Scientist: What surface does this nanobody cover on the tetratricopeptide repeat protein from Nitrospira sp.?

The target is: MTIKNGDAPDNISCVNRLTIQDCLERLRQLTDTLALCPTDIITRCELAALLERLGQHEEALANWNAALSSQPNNLMAREGSARCRQWMGRSLQFPS

The starting nanobody is: EVQLVESGGGLVQAGGSLRLSCVASGISLRGLIKAWYRQPPGNERDWVATIVGRLTDYADSVKGRFTVSRDNAKNTLYLQMNSLEPEDTATYYCWDHTNSIWGQGTLVTVSS

Predicted starting complex, target first:
Amino acid sequence: MTIKNGDAPDNISCVNRLTIQDCLERLRQLTDTLALCPTDIITRCELAALLERLGQHEEALANWNAALSSQPNNLMAREGSARCRQWMGRSLQFPS
Amino acid sequence: EVQLVESGGGLVQAGGSLRLSCVASGISLRGLIKAWYRQPPGNERDWVATIVGRLTDYADSVKGRFTVSRDNAKNTLYLQMNSLEPEDTATYYCWDHTNSIWGQGTLVTVSS
Repeated sequence: MTIKNGDAPDNISCVNRLTIQDCLERLRQLTDTLALCPTDIITRCELAALLERLGQHEEALANWNAALSSQPNNLMAREGSARCRQWMGRSLQFPS
Repeated sequence: EVQLVESGGGLVQAGGSLRLSCVASGISLRGLIKAWYRQPPGNERDWVATIVGRLTDYADSVKGRFTVSRDNAKNTLYLQMNSLEPEDTATYYCWDHTNSIWGQGTLVTVSS
């Protein structure tokens, strides 16, 4: 039986799953790089940004702050840290 | 100051199960990216599993058999290993990518 899945709602679902899997693969690549070079600021910032995209704001904040420990005036890391702190403040303050 | 200590390794027969623990001291594991790696005898260290928040990912060789989890109240990372095979014989390490910290390792030996 052909699924009249020309109404491919599964198509949207498949795209979402592939996007998540791609992000997890990239996350592994970035963390492997940091295992060899823990002070690589470019990689640290890319990891933090990826974590934000994945909705992992607490983990992203930890990594933005790690970048700031090495390079306190890094604009991307300062802005990333501020975004994550703001998100966590909203989420923790008055959960519905 | 900050340490990760693995435990729970040992000798187990093929098909058996073990649960490894990684206890952190000096730092909270909450909000950190944590991973398990393993080093088979005479070989390089291989990635096994990662947990970040609610997201988990596994090496193809362990998918469906291993489960990573955490208990924030005990500051502990777990690796549940089921259906163990001789190829799973290795020293298992936990790793915190955020702070670049390794544990000392715990040996798992799977006999046929």

Colleague: A mostly helical one. The target offers a hydrophobic patch of Leu24, Leu27, Leu47 and Leu51, with charged Arg28, Asp32, Arg44, Glu58 and Glu59 around it. All three binder CDRs reach this face, as do framework residues Tyr37 and Trp47. Numbering is sequential along each chain, with no antibody scheme. The structures and binding effects are all computed, so they may be mistaken.

Scientist: Take the starting design as our template, the best so far. S100T in CDR3 would impair recognition of the target. True?

Colleague: True, the prediction is poorer recognition. Threonine meets target Pro38 as serine does, but CDR2 loses contacts, including the backbone hydrogen bond from binder Gly53 to target Glu59. The extra methyl may disturb how the binder sits.

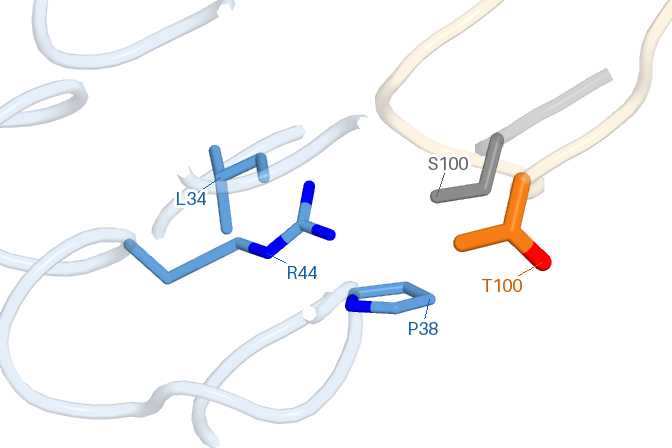
S100T near target Leu34, Pro38 and Arg44, with the old side chain gray, the new one orange and target residues blue. Here and below, any dashes link polar atoms that lie close in one sampled model; the text goes by what most predictions agree on, which may be fewer bonds.

Scientist: So if I introduce L32V, D57E, H97F and T98S, does binding go down?

Colleague: Yes, predicted binding drops sharply, and the variant cannot be placed reliably. In the template, CDR3's His97 and Thr98 both hydrogen-bond through their backbones to target Arg44. Disturbing that pair could matter, but no substitution is isolated.

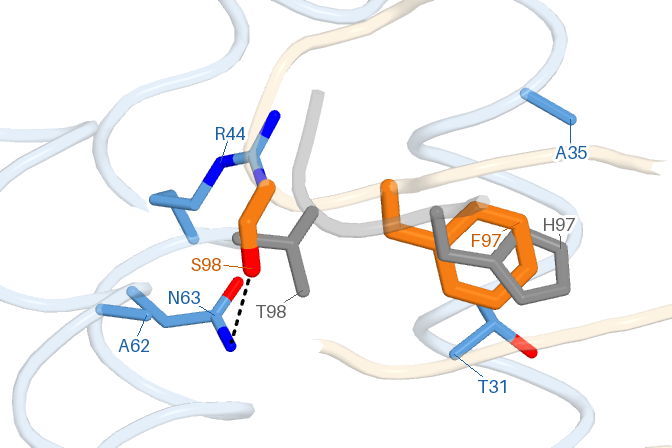
T98S and H97F with target Thr31, Ala35, Arg44, Ala62 and Asn63.

Scientist: Explain what R30Y in CDR1 does to binding.

Colleague: It impairs predicted binding. Arginine's salt bridge to target Glu58 becomes a hydrogen bond and packing from tyrosine. Binder Thr98 also loses its backbone bond to target Arg44, so the lost charge need not be the cause.

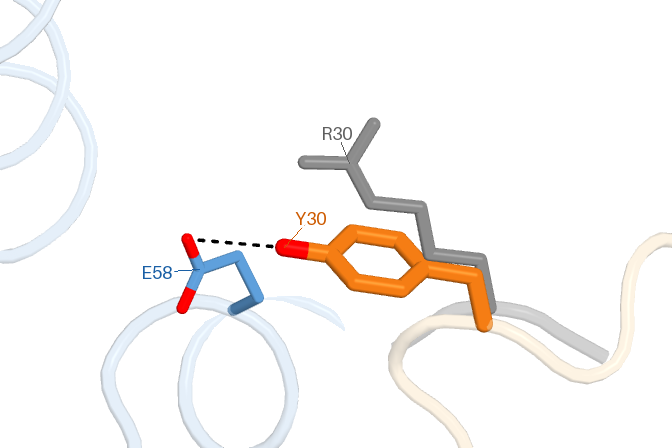
R30Y beside target Glu58.

Scientist: G31T, also in CDR1, would impair recognition. True?

Colleague: True, modelled recognition suffers. Glycine only grazes target Glu58, Glu59 and Ala62, whereas threonine rests against Glu58, and other contacts appear too. Those gains don't explain the decline; perhaps the loop needs glycine's flexibility.

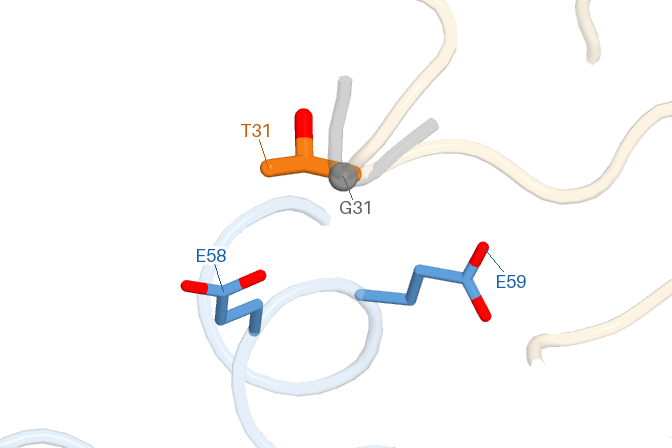
G31T with target Glu58 and Glu59.

Scientist: If I introduce H97V in CDR3, does binding go down?

Colleague: No, it is predicted to go up, and this variant becomes the template. Valine gives up histidine's hydrogen bond to the backbone of target Thr31, but still lies against that residue and keeps the backbone bond to target Arg44. Binder Trp95 now reaches target Thr31 and Leu34, suggesting that a compact hydrophobic neighbor lets it settle closer. Binder Ser100 leaves target Pro38 and bonds to Arg44.

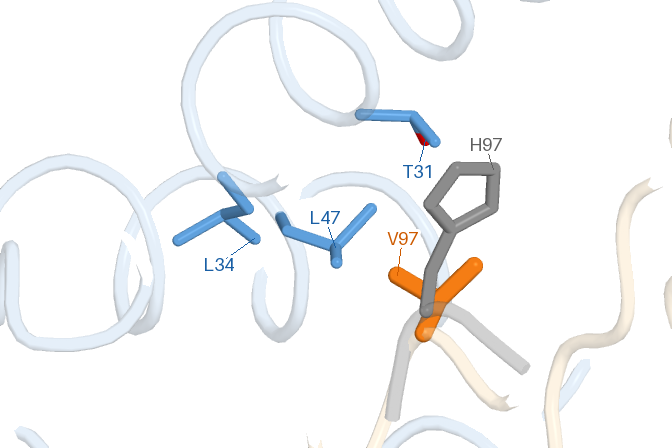
H97V with target Thr31, Leu34 and Leu47.

Scientist: Explain what R30H, T50S, V52M and G53L do together.

Colleague: They weaken predicted binding, and the binder repositions. In CDR2, Met52 trades valine's contacts with target Leu51, Gln56 and Glu59 for Leu24, Leu27 and Arg28. Binder Leu53 lacks glycine's bond to target Glu59, and His30 makes no salt bridge. The larger CDR2 side chains may not fit the original arrangement.

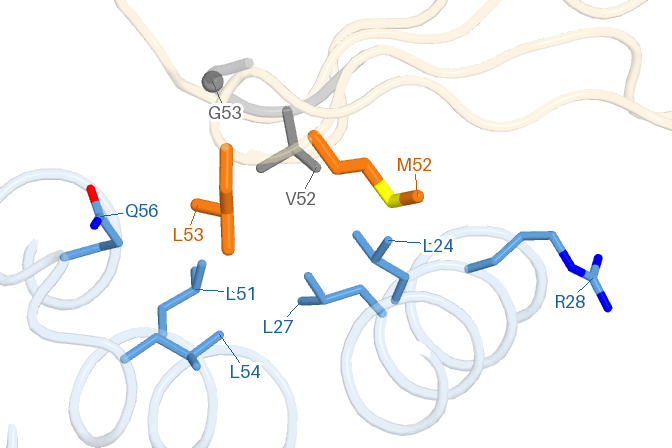
V52M and G53L near target Leu24, Leu27, Arg28 and Gln56, with the old binder overlaid on the new pose.

Scientist: T50G, V52I, G53F and D57A, all in CDR2, would impair recognition. True?

Colleague: True, and severely, by prediction. The binder moves again, with Ile52 against target Leu24 and Leu27, and Phe53 against target Gln56. The bond from position 53 to target Glu59 disappears, along with the Glu58 salt bridge and binder Thr98's backbone bond to Arg44. Crowding is plausible, though the four effects are inseparable.

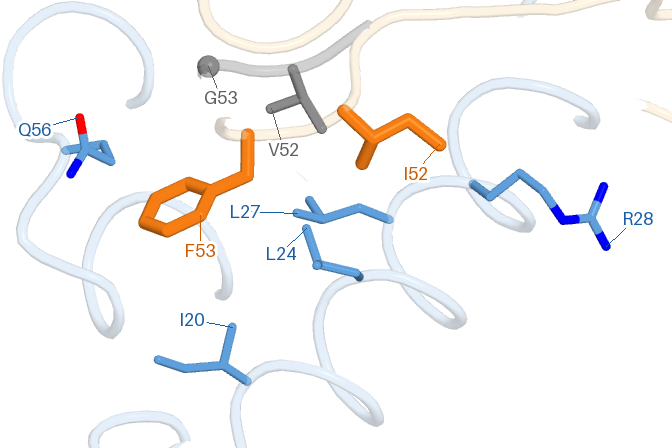
V52I and G53F near target Leu24, Leu27 and Gln56, with the old binder overlaid on the new pose.

Scientist: With R30K, L32Y, T98K and S100V, does binding go down?

Colleague: Yes, computed binding falls steeply. Binder Lys30 preserves the salt bridge, and Tyr32 meets target Ala62. However, Lys98 loses threonine's hydrogen bonds to target Arg44 and Asn63, and Val100 swaps serine's Arg44 bond for contact with target Ala35 and Pro38. A long, positive lysine may sit badly near Arg44, but it isn't tested alone.

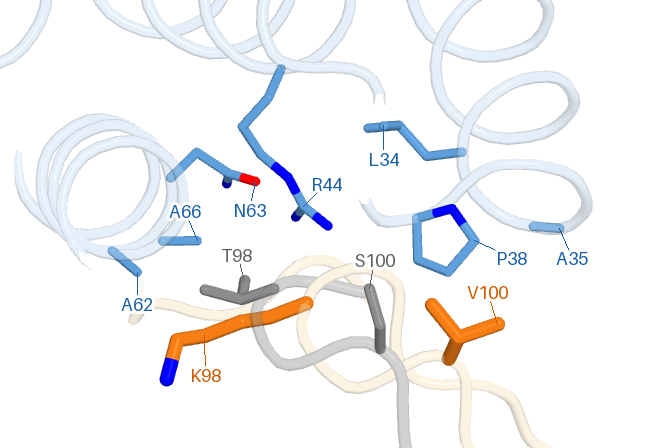
T98K and S100V with target Ala35, Pro38, Arg44 and Asn63.

Scientist: Explain what R30Y does on the Val97 template.

Colleague: It leaves predicted binding about unchanged, so the template stays. Tyrosine again replaces the salt bridge with a hydrogen bond and packing at target Glu58, but now the binder's Thr98 bond survives. The cost of this substitution apparently depends on the rest of the design.

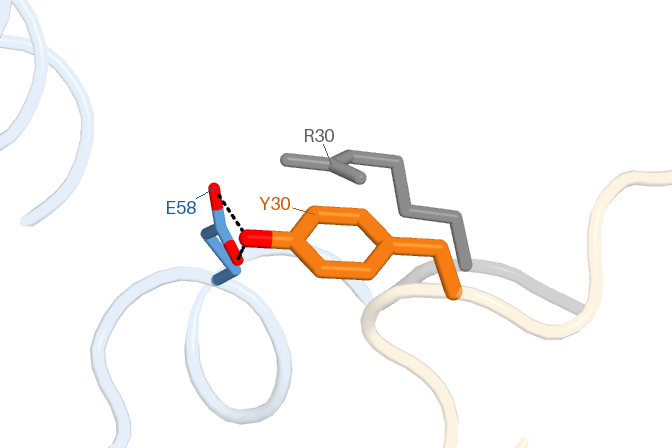
R30Y next to target Glu58.

Scientist: G31D, G53A, D57N and S100I would impair recognition. True?

Colleague: True, a large loss is predicted. Binder Asp31 puts negative charge near target Glu58, which probably repels it. Ala53 loses the bond to target Glu59, and Ile100 exchanges the Arg44 bond for contact with target Pro38. Asn57 touches target Leu24 as aspartate does. Several causes could contribute.

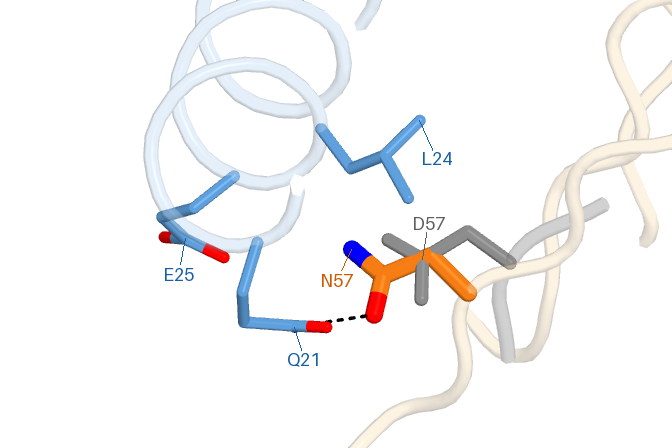
D57N with target Gln21, Leu24 and Glu25.

Scientist: If I introduce R30K alone, does binding go down?

Colleague: No, it holds about steady in the prediction, and we keep the template. Lysine supplies the same positive charge and maintains the salt bridge with target Glu58.

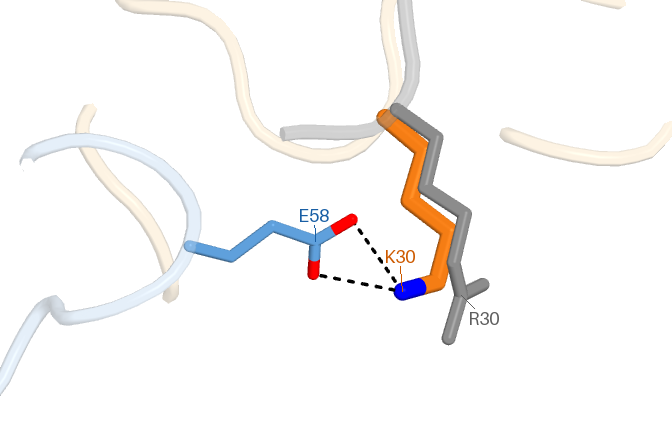
R30K beside target Glu58.

Scientist: Explain what S100A does to binding.

Colleague: Predicted binding hardly changes, so the substitution isn't carried forward. Serine's hydrogen bond to target Arg44 gives way to alanine's contact with target Pro38. That bond seems dispensable when the side chain stays small.

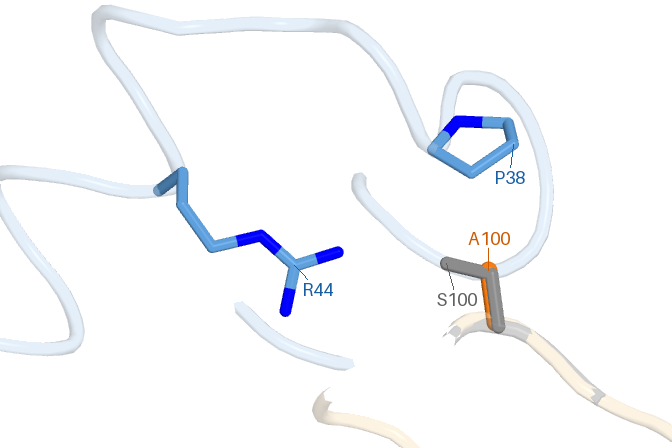
S100A with target Pro38 and Arg44.

Scientist: V52Q in CDR2 would impair recognition. True?

Colleague: True, predicted recognition collapses, and no dependable complex emerges. Valine nestles against target Leu51, Gln56 and Glu59. Glutamine is longer and polar, and burying its amide beside the leucine patch is probably costly.

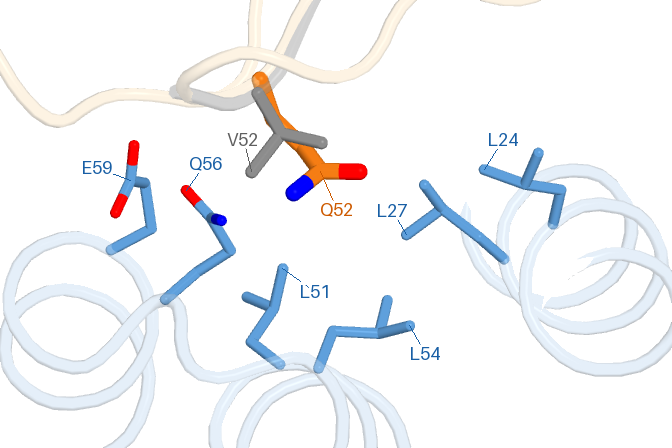
V52Q with target Leu24, Leu27, Leu51, Gln56 and Glu59.

Scientist: So if I introduce L29I, T56I, D57L and T98A, does binding go down?

Colleague: No, predicted binding rises, giving us a new template. Leu57 replaces a charged aspartate against target Leu24, a natural hydrophobic match. Ala98 retains contact with target Ala62 while shedding threonine's hydrogen bonds, so those appear expendable here. Binder Ile29 and Ile56 make no lasting contact, and Val52 moves from target Glu59 toward Leu27. The credit belongs to the set.

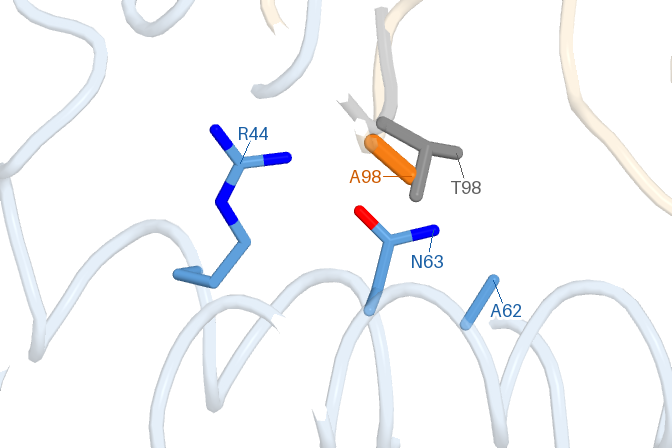
T98A with target Arg44, Ala62 and Asn63.

Scientist: Explain what R30S, L55D, W95D and A98G do.

Colleague: They greatly impair predicted binding, leaving the binder without a trustworthy placement. They remove the partner for target Glu58, the tryptophan covering target Thr31, Leu34 and Ala35, and the methyl against target Ala62. Two new aspartates also face a partly acidic surface. Losing the ring is a likely contributor, though unproven.

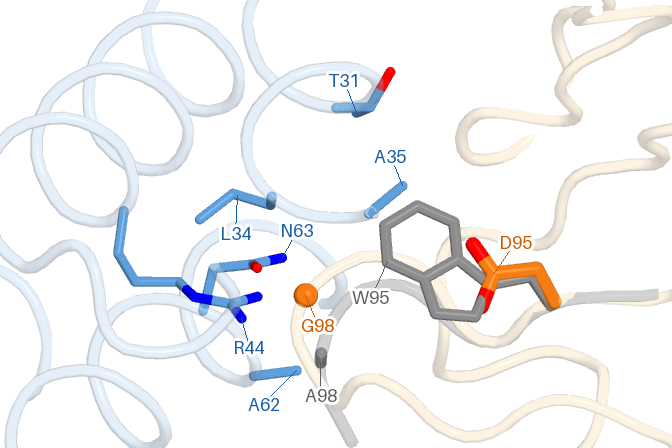
W95D and A98G near target Thr31, Leu34, Ala35 and Ala62, with the variant overlaid on the earlier design's pose.

Scientist: G31R, I33L, L55P and V97P would impair recognition. True?

Colleague: True, modelled recognition declines. Binder Pro97 keeps valine's contacts, Arg31 reaches target Glu58, and Pro55 meets target Leu24. But Leu33 loses isoleucine's hold on target Leu47, Leu51 and Glu59, hinting that side-chain shape matters in CDR1. Binder Gly53 also loses its bond to target Glu59, and binder Asp96 comes close to that like charge.

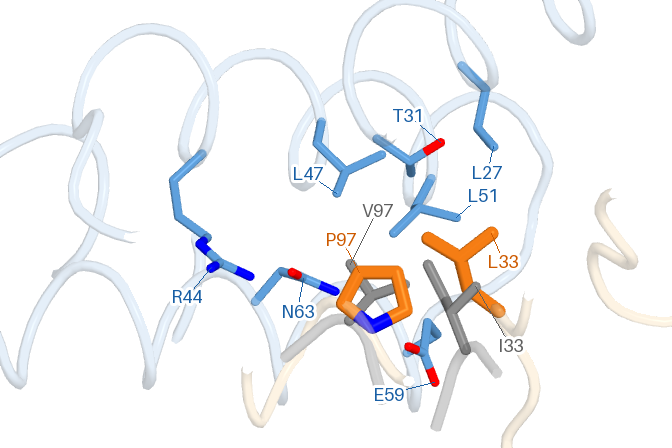
V97P and I33L with target Thr31, Arg44, Leu47, Leu51 and Glu59.

Scientist: If I introduce L32K in CDR1, does binding go down?

Colleague: Yes, it is expected to drop. Leucine just brushes target Glu59 and Ala62. Lysine leans on Glu59 without forming a salt bridge, while binder Gly53 loses its bond to that glutamate. Lysine may be displacing a more useful interaction.

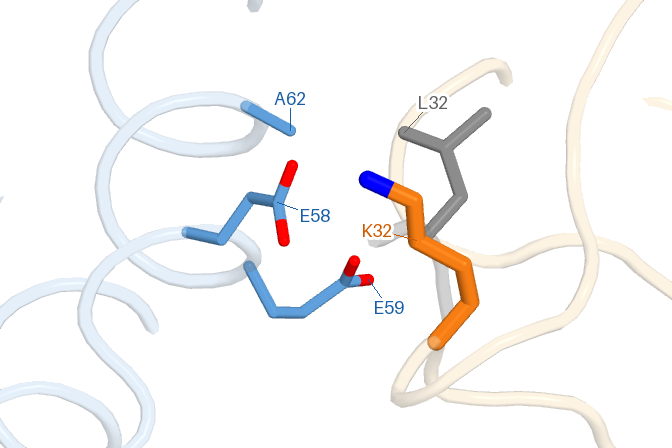
L32K with target Glu58, Glu59 and Ala62.

Scientist: Explain what R54G in CDR2 does to binding.

Colleague: It sharply reduces predicted binding. Neither arginine nor glycine holds a contact with the target, yet neighboring Gly53 loses its bond to target Glu59. The effect seems indirect: consecutive glycines may leave the loop too flexible.

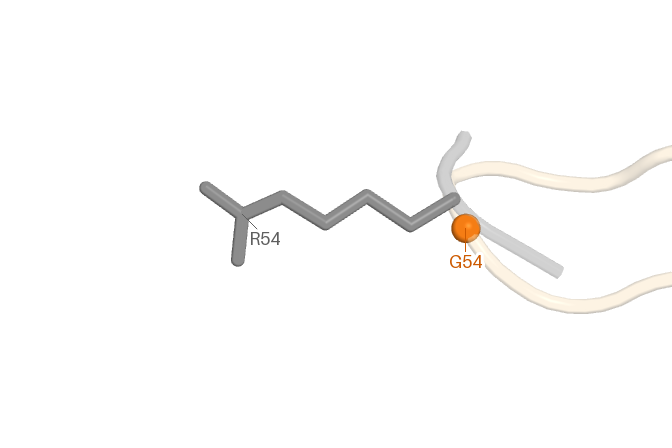
R54G, with no target residue near enough to draw.

Scientist: L32I, G53I, L57I and S100W would impair recognition. True?

Colleague: True, the predicted loss is large, with no convincing bound arrangement. Bulky residues replace binder Gly53 and Ser100, which bond to target Glu59 and Arg44 in the template. Clashes are plausible, but the individual effects are unknown.

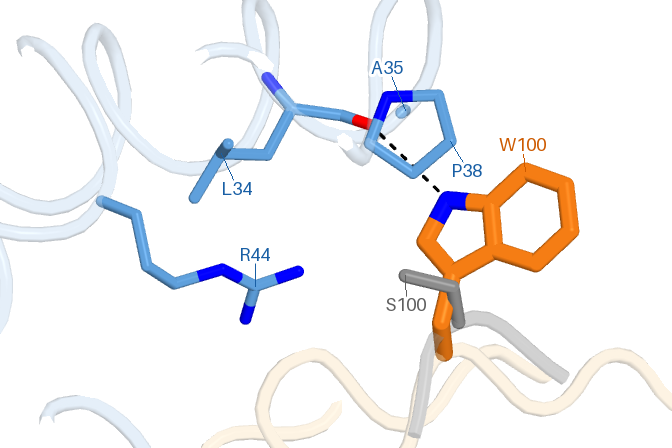
S100W with target Leu34, Ala35, Pro38 and Arg44.

Scientist: Which design comes out best overall?

Colleague: The one carrying H97V, L29I, T56I, D57L and T98A. It is predicted to bind far better than the start, with a confidently modelled interface.

Its sequence is: EVQLVESGGGLVQAGGSLRLSCVASGISIRGLIKAWYRQPPGNERDWVATIVGRLILYADSVKGRFTVSRDNAKNTLYLQMNSLEPEDTATYYCWDVANSIWGQGTLVTVSS

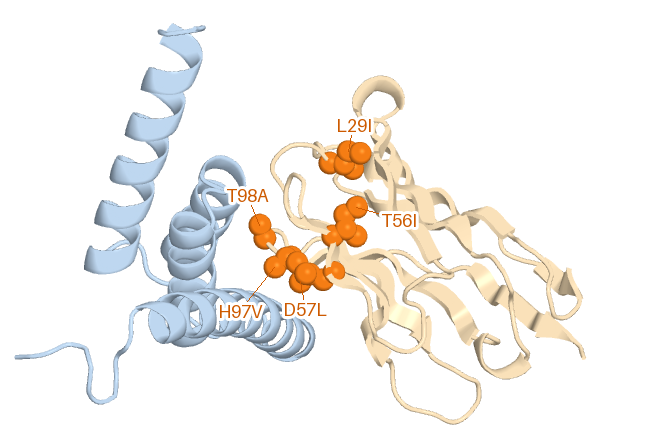
The final complex, with the target pale blue, the binder pale orange and side chains that differ from the start as orange spheres.

Scientist: What does this target want from a binder?

Colleague: The predictions favor close-fitting hydrophobic side chains: binder Ile33 against target Leu47 and Leu51, Val52 against Leu27 and Gln56, and Leu57 against Leu24. In CDR3, they favor Trp95 over target Thr31, Leu34 and Ala35, compact Val97 beside it, and small residues at 98 and 100. Several of these preferences rest on combined substitutions.

The polar anchors are backbone bonds from binder Gly53 to target Glu59 and from Val97 to Arg44, plus arginine or lysine at binder position 30 for target Glu58, where tyrosine is sometimes tolerated. Framework Tyr37 bonds to target Asp32, while Trp47 and Trp102 rest on target Arg28 and Ala35, though none of the three is varied.

The predictions argue for keeping binder Gly31, Leu32 and Arg54, despite their slight or absent contacts. They disfavor glutamine at 52, bulk at 53 or 100, and added negative charge near target Glu58. Above all, they favor leaving the Gly53 bond to Glu59 intact, since every variant that loses it fares worse.